# Design review of a nanobody against a phage kinase

The starting design was a 116-residue nanobody (VHH) set against a kinase from an unclassified Caudoviricetes phage. It lay across the target's helices and an adjoining loop, touching them with CDR2, CDR3 and part of its framework. Every structure and binding outcome here came from computer prediction, not from measurement.

Target sequence: MNMFTTKDTTFAMMVGLPGSGKSTYAMAVLEQNPEMVYISTDALVQERADALGLTYDDVWPDYIAEATKLCNEAFAAARKAGAPILWDQTNLGVKKRRGLLSQVPKSYTTVALYFEVDEELRQQRIANRPGKTIPEHIDRSMVASYVRPSHEEGFDMLVDVVGVMNYLVPA

Starting nanobody: QVQLQESGGGLVQPGGSLRLSCAASGDPLSGWNTGWYRQSPGKQRELVATINSYGRINHVYSVKGRFTISRENAKNAWYLQMNSLKPEDTGVYYCHARRIVPPASWGQGTQVTVSS

The two are predicted to dock like this:
Amino acid sequence: MNMFTTKDTTFAMMVGLPGSGKSTYAMAVLEQNPEMVYISTDALVQERADALGLTYDDVWPDYIAEATKLCNEAFAAARKAGAPILWDQTNLGVKKRRGLLSQVPKSYTTVALYFEVDEELRQQRIANRPGKTIPEHIDRSMVASYVRPSHEEGFDMLVDVVGVMNYLVPA
Amino acid sequence: QVQLQESGGGLVQPGGSLRLSCAASGDPLSGWNTGWYRQSPGKQRELVATINSYGRINHVYSVKGRFTISRENAKNAWYLQMNSLKPEDTGVYYCHARRIVPPASWGQGTQVTVSS
Repeated sequence: MNMFTTKDTTFAMMVGLPGSGKSTYAMAVLEQNPEMVYISTDALVQERADALGLTYDDVWPDYIAEATKLCNEAFAAARKAGAPILWDQTNLGVKKRRGLLSQVPKSYTTVALYFEVDEELRQQRIANRPGKTIPEHIDRSMVASYVRPSHEEGFDMLVDVVGVMNYLVPA
Repeated sequence: QVQLQESGGGLVQPGGSLRLSCAASGDPLSGWNTGWYRQSPGKQRELVATINSYGRINHVYSVKGRFTISRENAKNAWYLQMNSLKPEDTGVYYCHARRIVPPASWGQGTQVTVSS
């Protein structure tokens, strides 16, 4: 059974540091849930970079404002239509996540999908991303800002994505 | 907007083969993620196979080894070769195409019936 095929409309917020496996998981979710609206500025920047034969870093400075506008418009349209939503942004702290949840209609079931991986593996994945760099001080700030999601923030469900996948697929 | 039209469905005996085609009109397929889904009466639509904009292929376990998805960007089309068909494969087959943010599109569906 697909965990995102519910009788109620789902809002799923992905929470994880760069290199934690969010993008790979998002692709699998979208394949199983083709009606789900995917909201990701990173994905839009990468899509434009691919279309132009450029890198993420080449495109980001000039396109990030437009990508953000498109994501805001998609979020508004999805809420109006009652469409299921996969939110793939970098909301690492509680304050920003609470702000986002306040914009989600009460008819949605809210799910936090959090990704916690070994730091050495995460750094290896970041190093293997040509054309998409993260300055060391920015990554340290993100690490320091990360707070595991909790029910006290207002989520209906919390999912330890890495933990669940390790349980379901033996090492 | 992108409009999708399936073709190639029909009635076939168990063990037989069919080849489904999806023709897209409008935008070129480069940059689109494409796939096939199916729905049996009274059941939810389910994934059959996908081929994304980079050429990565995924098949649901029940069809792996029997079905092959392929894609021709120059013809704005993708295909599902279905071999060793079983009665359980009976259903309406839909093609689907999406980008990162709207629009996404479904075809109207083509019937596949596997019956002796």

Residues are numbered sequentially along each chain, not by an antibody scheme. The binder's Y37, H96, R98 and W106 gathered around the target's loop at P34, while its T50 and N58 hydrogen-bonded to the target's E31. Further along the interface, the binder's Y54 met the target's D50, and CDR3 residues 99 to 101 rested on the helix carrying L44 and E47.

Each variant was built on, and compared with, the best design up to that point, called the template.

## H96Y and R98I

Both replacements fell in CDR3, where H96 packed on the target's P34 and R98 hydrogen-bonded to the backbone of its P34 and M36. As I read the prediction, the pair was a large loss for binding. The variant could not be placed on the target with confidence. Isoleucine cannot donate side-chain hydrogen bonds and tyrosine is bulkier than histidine, so either could have unsettled the grip on the loop.

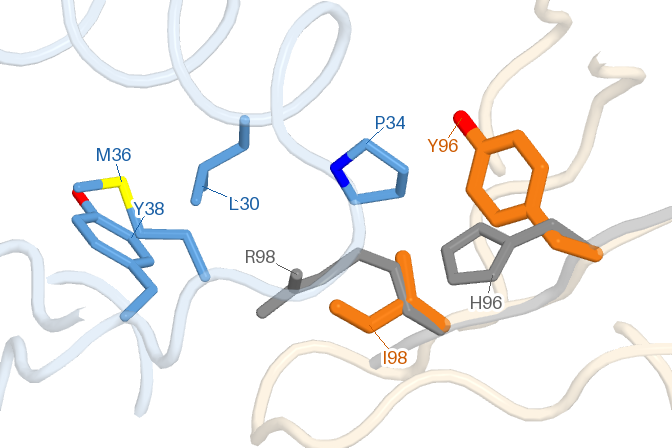
R98I and H96Y are laid onto the template's pose near the target's L30, P34, M36 and Y38, with old side chains gray, new ones orange and target residues blue. Here and below, any dashes link polar atoms that lie close in one sampled model; only those that persist from model to model count as bonds in the text.

## Y54V and R98F

Y54, in CDR2, packed on and hydrogen-bonded to the target's D50, while R98 held the loop backbone. Adding these replacements was expected to make binding much weaker. No reliable pose emerged. Each swapped a hydrogen-bond donor for a hydrocarbon, probably leaving target oxygens without partners, though their shares could not be separated.

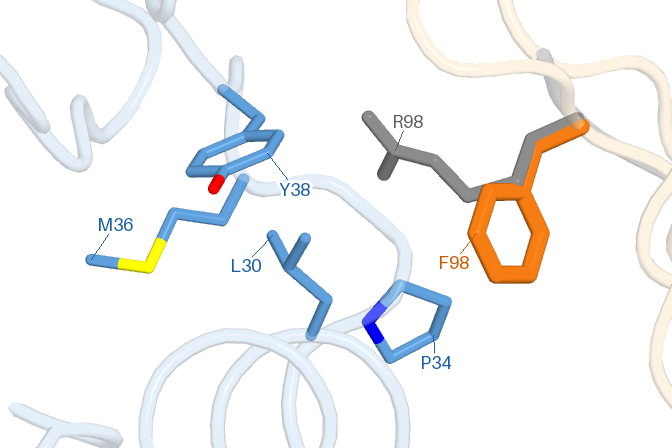
R98F is laid onto the template's pose beside the target's L30, P34, M36 and Y38.

## H96F and I100F

H96 rested on the target's P34, and I100, also in CDR3, lay against its Y38, A43, L44 and E47. Applied to this binder, the two phenylalanines were predicted to be highly detrimental. The binding position became uncertain. A rigid ring may not have fitted the space that isoleucine filled, or position 96 may have needed its histidine.

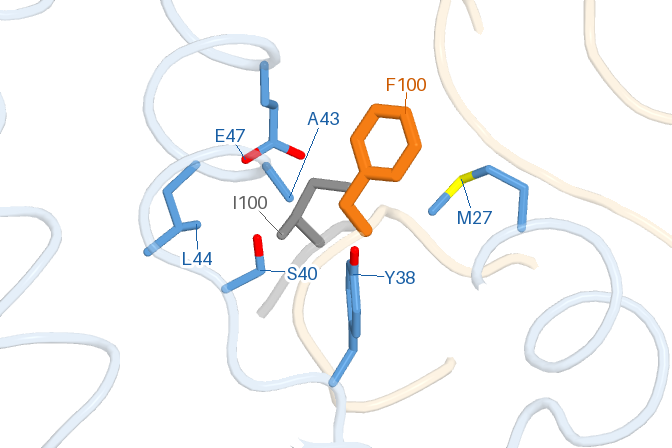
I100F is shown with the target's Y38, A43, L44 and E47.

## W32M

W32, in CDR1, had no steady contact with the target. The W32M variant showed poorer predicted binding. Methionine made no steady contact either, and the salt bridge from the binder's R99 to the target's E47 disappeared. The tryptophan may have supported the binder's own loops, an effect that would not appear among its target contacts.

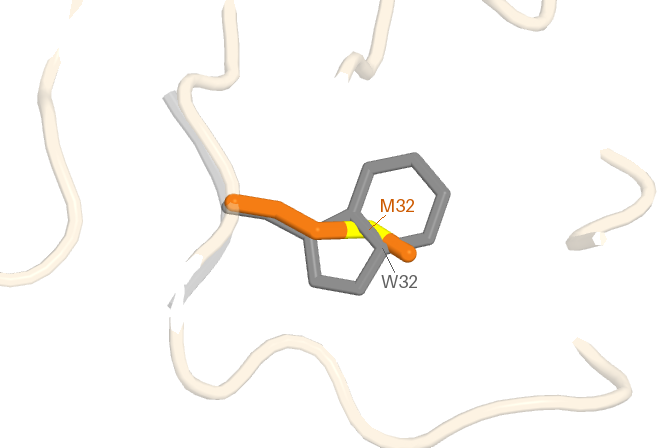
W32M is shown with no target residue close enough to be drawn.

## V101A

V101, in CDR3, packed on the target's L44. V101A yielded a binder modelled as about equivalent to the template, and was not kept. Alanine only grazed the target's L44 and E47. The binder's R45 gained a salt bridge to the target's E35 and its L47 reached the target's E31, while Y54 lost its packing on D50. Either these shifts balanced out or valine had contributed little.

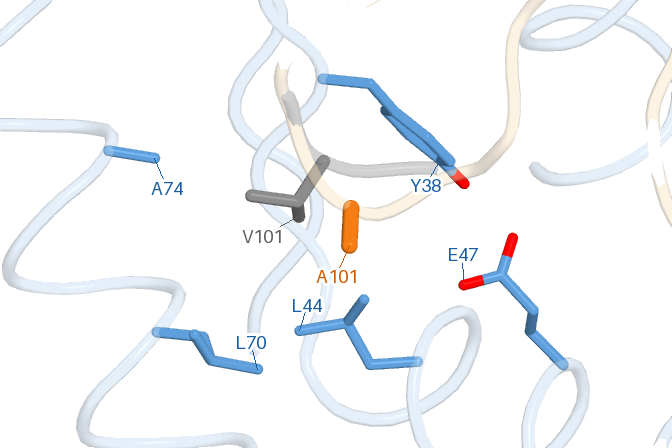
V101A is shown among the target's Y38, L44, E47, L70 and A74.

## G31A and Y54F

G31, in CDR1, only brushed the target's E47, and Y54 gave its hydrogen bond to the target's D50. Relative to the template, this pair was likely to be very detrimental to binding. The prediction settled on no dependable pose. Phenylalanine lacks the hydroxyl that served D50, but alanine also restricts backbone shapes open to glycine, so either small change could have been responsible.

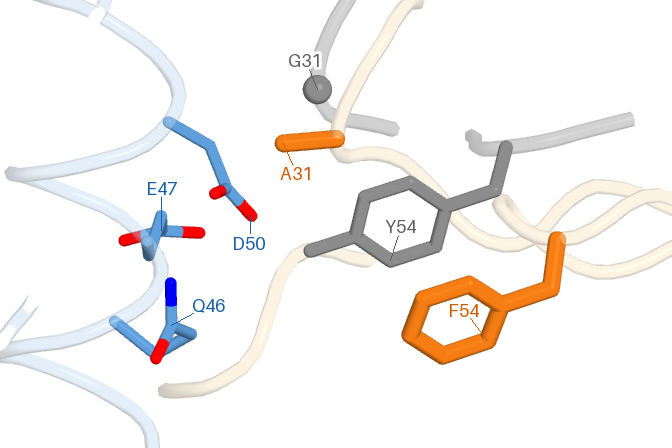
Y54F and G31A are shown with the target's Q46, E47 and D50.

## G31R

This replacement put a long, positive side chain where glycine had skimmed the target's E47. The way I see it, G31R was a predicted loss for binding. Arginine packed on the target's A51 and formed no salt bridge with E47. It may have cost the loop its glycine flexibility without finding a charged partner in return.

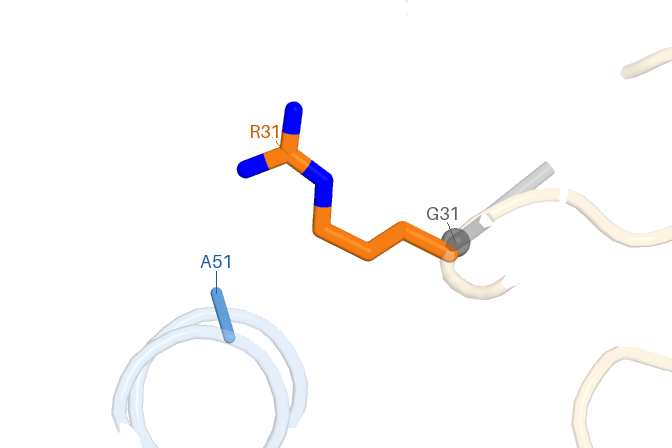
G31R is shown beside the target's A51.

## Y54R

Here Y54 alone was replaced, giving up the ring and hydroxyl that met the target's D50. Adding Y54R was expected to make binding much tighter, and the variant became the template. Arginine formed a salt bridge with D50 and packed on both it and the target's Q46. The binder's L47 also came to rest on the target's E31, and its W106 hydrogen-bonded to E35. A charged donor apparently suited the aspartate better than a neutral one, consistent with the poor showing of the variants carrying valine or phenylalanine here.

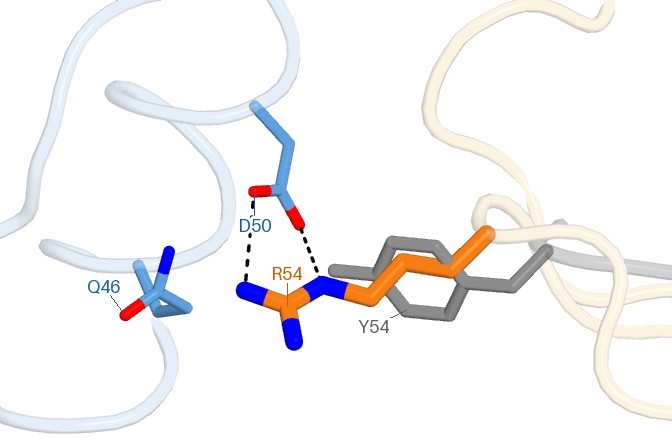
Y54R is shown with the target's Q46 and D50.

## N33L and P102W

The binder's N33, in CDR1, made no steady contact, and its P102, in CDR3, packed on the target's V37. Applied together, the replacements were predicted to be beneficial, and both passed into the template. L33 packed on the target's M27, whereas W102 hardly reached V37.

The surrounding interface also shifted. The binder's W32 settled on the target's L30 and Y38, and N58 packed on E31. The target's E47 lost its contacts with R99 and its hydrogen bond to the backbone of I100. New hydrophobic packing seemed to outweigh those losses, although neither replacement was tested alone.

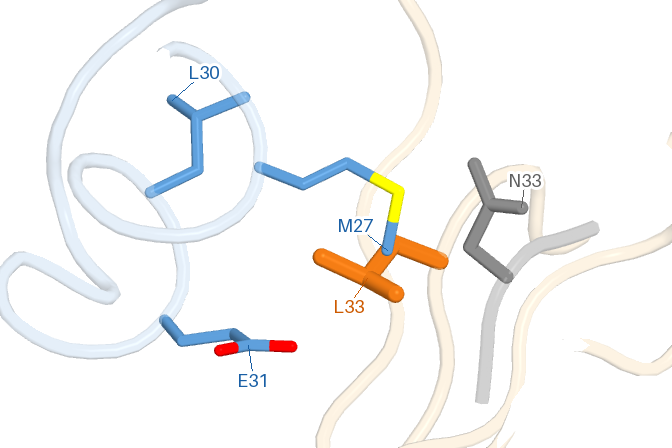
N33L is shown near the target's M27, L30 and E31.

## V101I

In this template, V101 made a backbone-to-backbone hydrogen bond with the target's Y38 and packed on its L44, C71 and A74. The V101I variant showed essentially unchanged predicted binding and was set aside. Isoleucine kept those contacts and added the target's L70. There appeared to be room for an extra carbon, but little reward for it.

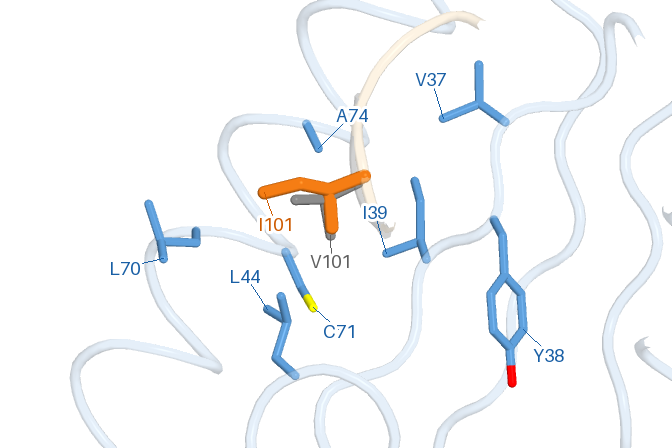
V101I is shown with the target's Y38, L44, L70, C71 and A74.

## W32D and N52T

W32 now lay on the target's M27, L30 and Y38, and N52, in CDR2, also packed on M27. These replacements yielded a looser binder in the prediction. D32 sat near the like charge of the target's E47, and T52 made no steady contact. The binder's L33 reached E31, but R98 lost its bond to the target's L30 backbone. Lost packing and charge repulsion were both plausible causes.

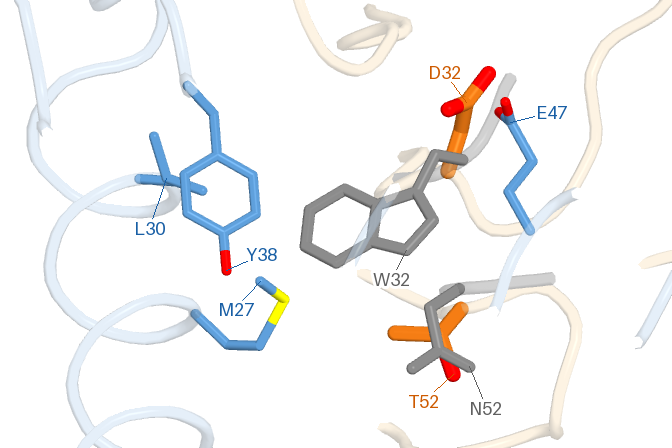
W32D and N52T are shown with the target's M27, L30, Y38 and E47.

## V101M and A104S

V101 sat against the target's Y38, L44, C71 and A74, while A104, further along CDR3, just touched its P34. The pair was likely to be strongly detrimental relative to the template. M101 reached the target's I39 and L70 as well but lost the backbone bond to Y38, and S104 hydrogen-bonded to the P34 backbone. R99 regained its salt bridge, while W32 left the target's L30 and Y38 and R54 left Q46. The pattern suggested that the binder had been nudged out of its seat.

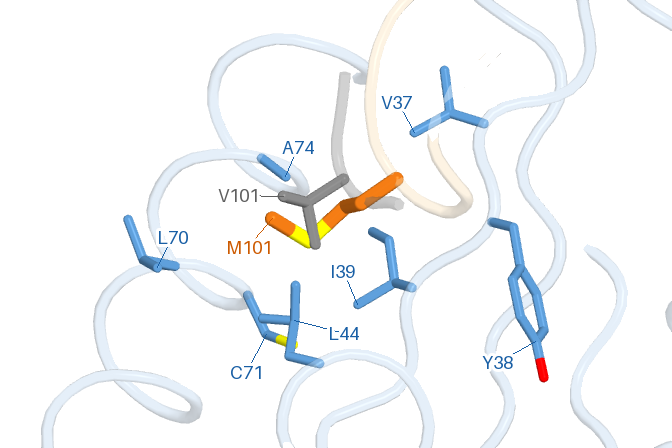
V101M is shown with the target's Y38, I39, L44, L70, C71 and A74.

## T50N and R98G

T50, in CDR2, packed on and hydrogen-bonded to the target's E31. R98 by now bonded to the backbone of the target's L30, N33, P34 and M36, and packed on L30 and P34. To my eye, the prediction made this pair a large loss for binding. No convincing pose remained. Glycine removed the whole side chain behind that network, a likely cause, although T50N may have contributed.

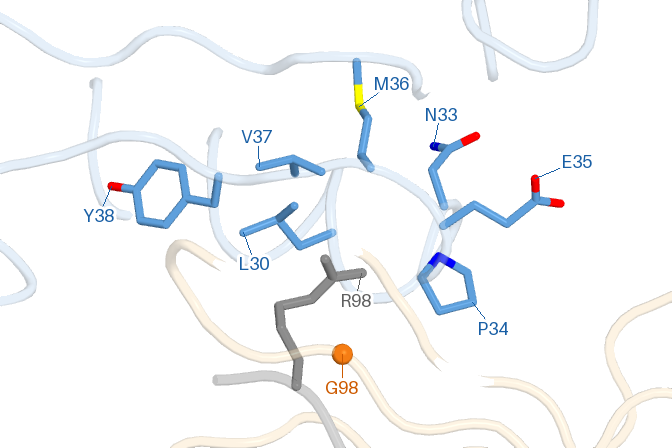
R98G is shown beside the target's L30, N33, P34 and M36.

## L33I and R56F

L33 packed on the target's M27, and R56, in CDR2, lightly touched its T24 and M27. Adding these replacements was expected to weaken binding. Neither new residue held a steady contact. The binder's W32 also slipped off the target's L30 and Y38, and T50 stopped packing on E31. Isoleucine branches closer to the backbone than leucine and may have fitted poorly, but R56F's part was unresolved.

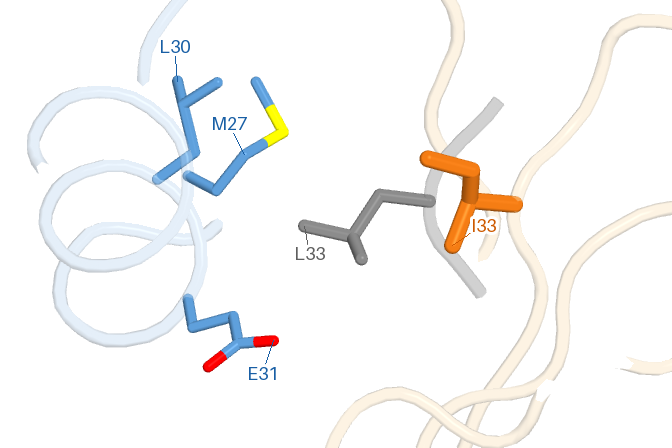
L33I is shown near the target's M27, L30 and E31.

## V101M

Methionine alone now replaced the valine that met the target's Y38, L44, C71 and A74. Applied to this binder, V101M was predicted to be severely detrimental, so it could account for the earlier loss without A104S. It kept the backbone bond and added packing on the target's I39 and L70. R99 regained its salt bridge, and R98 stopped packing on the target's P34. These contacts did not explain so large a drop. Since alanine and isoleucine had been tolerated, methionine's greater length and flexibility may have been at fault.

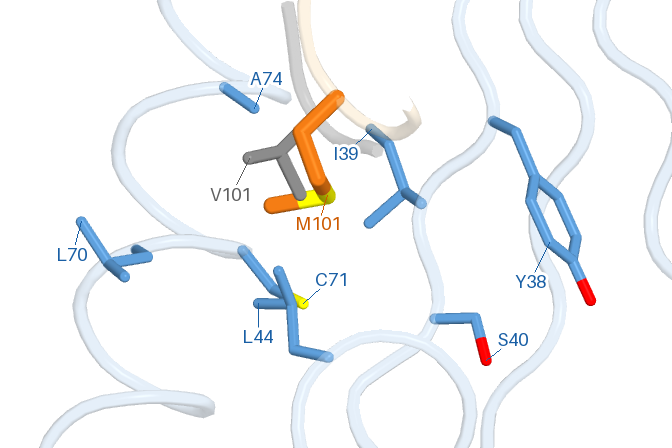
V101M is shown among the target's Y38, I39, L44, L70, C71 and A74.

## T50K and R98V

T50 hydrogen-bonded to the target's E31, and R98 to the backbone from L30 into the loop. The variant showed far poorer predicted binding. K50 packed on E31 with neither a hydrogen bond nor a salt bridge, and V98 only grazed the target's L30 and Y38. Both polar attachments were gone, which probably explained the result.

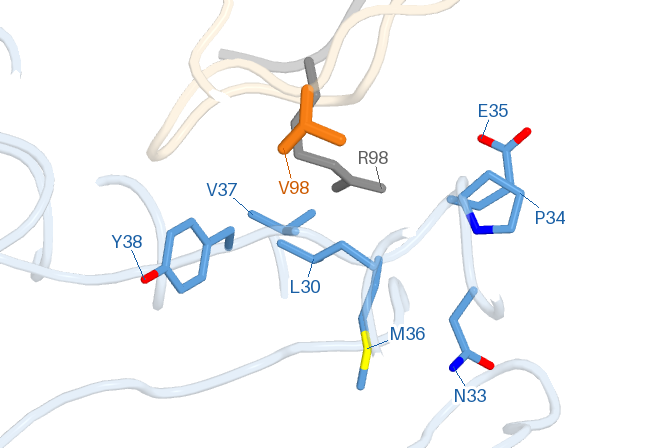
R98V is shown with the target's L30, N33, P34, M36 and Y38.

## V101A and P103F

V101 packed on the target's L44, C71 and A74, while P103, also in CDR3, scarcely touched its V37. Together, the replacements yielded a binder predicted to be tighter, and it became the template. A101 kept the backbone bond to the target's Y38 and the packing on C71. F103 spread over the target's V37, A77, A78, A81 and A83, and W102 settled on A74 and A77.

Small alanine side chains leave a shallow hydrophobic surface that aromatic rings can cover, a plausible source of the gain. V101A had been neutral on an earlier template, but here it may have helped the rings settle, so the credit stayed with the pair.

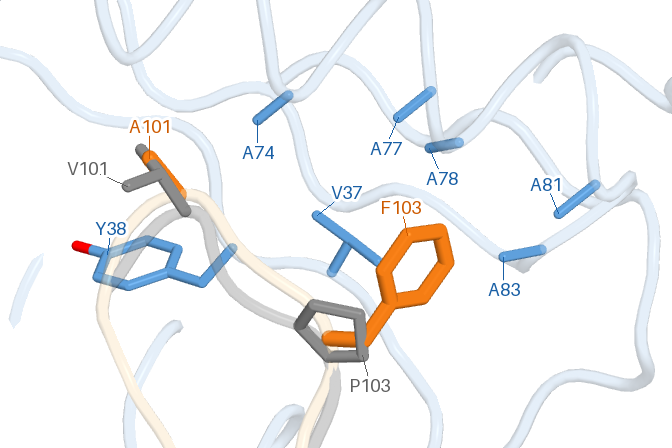
V101A and P103F are shown with the target's V37, Y38, A74, A77, A78, A81 and A83.

## W32L and R56I

W32 covered the target's M27, L30, Y38 and E47, and R56 made only glancing contact with M27. Relative to the template, the pair was likely to be detrimental to binding. L32 retained just M27 and Y38, and I56 had no steady contact. A101 gained packing on the target's L44, while R54 lost its packing on D50. Leucine was probably too small to stand in for tryptophan, though losing R56 may also have mattered.

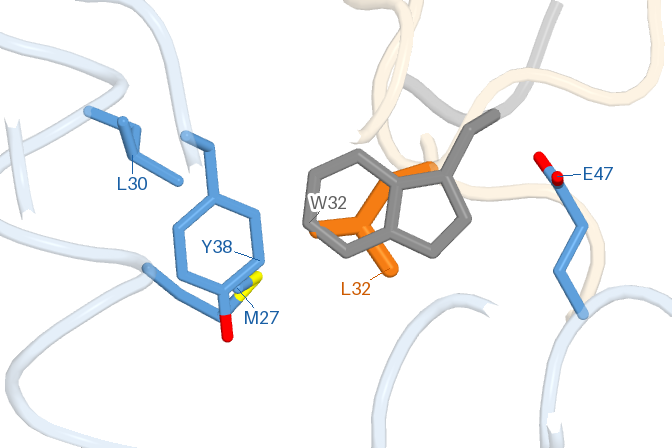
W32L is shown with the target's M27, L30, Y38 and E47.

## The final design

The best design overall carried N33L, Y54R, V101A, P102W and P103F. It was predicted to bind far better than the start, with a confidently modelled interface.

Final nanobody: QVQLQESGGGLVQPGGSLRLSCAASGDPLSGWLTGWYRQSPGKQRELVATINSRGRINHVYSVKGRFTISRENAKNAWYLQMNSLKPEDTGVYYCHARRIAWFASWGQGTQVTVSS

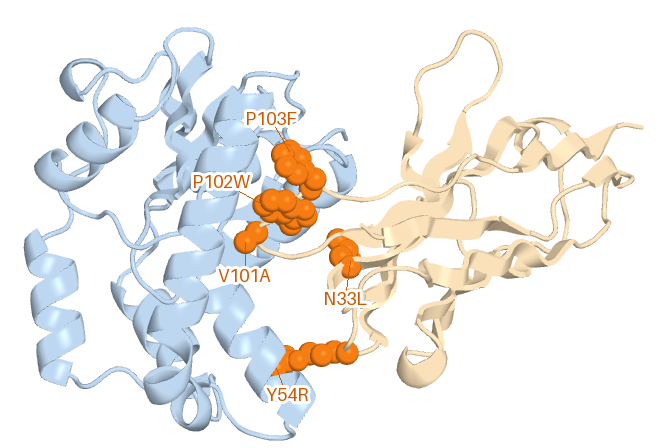
The final complex is shown with the target pale blue, the binder pale orange and the side chains that differ from the start as orange spheres.

## What the target wants from a binder

The predictions favored polar side chains matched to specific target oxygens. Arginine at binder position 54, facing the target's D50, was the only replacement to give a predicted gain on its own. R98 bonded to the backbone of the target's L30, N33, P34 and M36, and every variant without it fared much worse, though each carried a second change. The binder's T50 and N58 served the target's E31, while Y37, H96 and W106 enclosed the P34 loop.

Hydrophobic packing supplied the rest. The predictions favored binder W32 and L33 over the target's M27 region, I100 against Y38 and L44, and aromatic rings at 102 and 103 on the patch around A77. Position 101 suited a compact side chain, with its backbone bonded to the target's Y38.

The computed results argued against methionine at binder positions 101 or 32 and arginine at 31. Less certainly, because they were tried only in pairs, they also disfavored nonpolar residues at 54, larger rings at 96, phenylalanine at 100 and an acidic residue near the target's E47. Extra contacts alone were a poor guide, and the salt bridge from R99 to E47 appeared dispensable.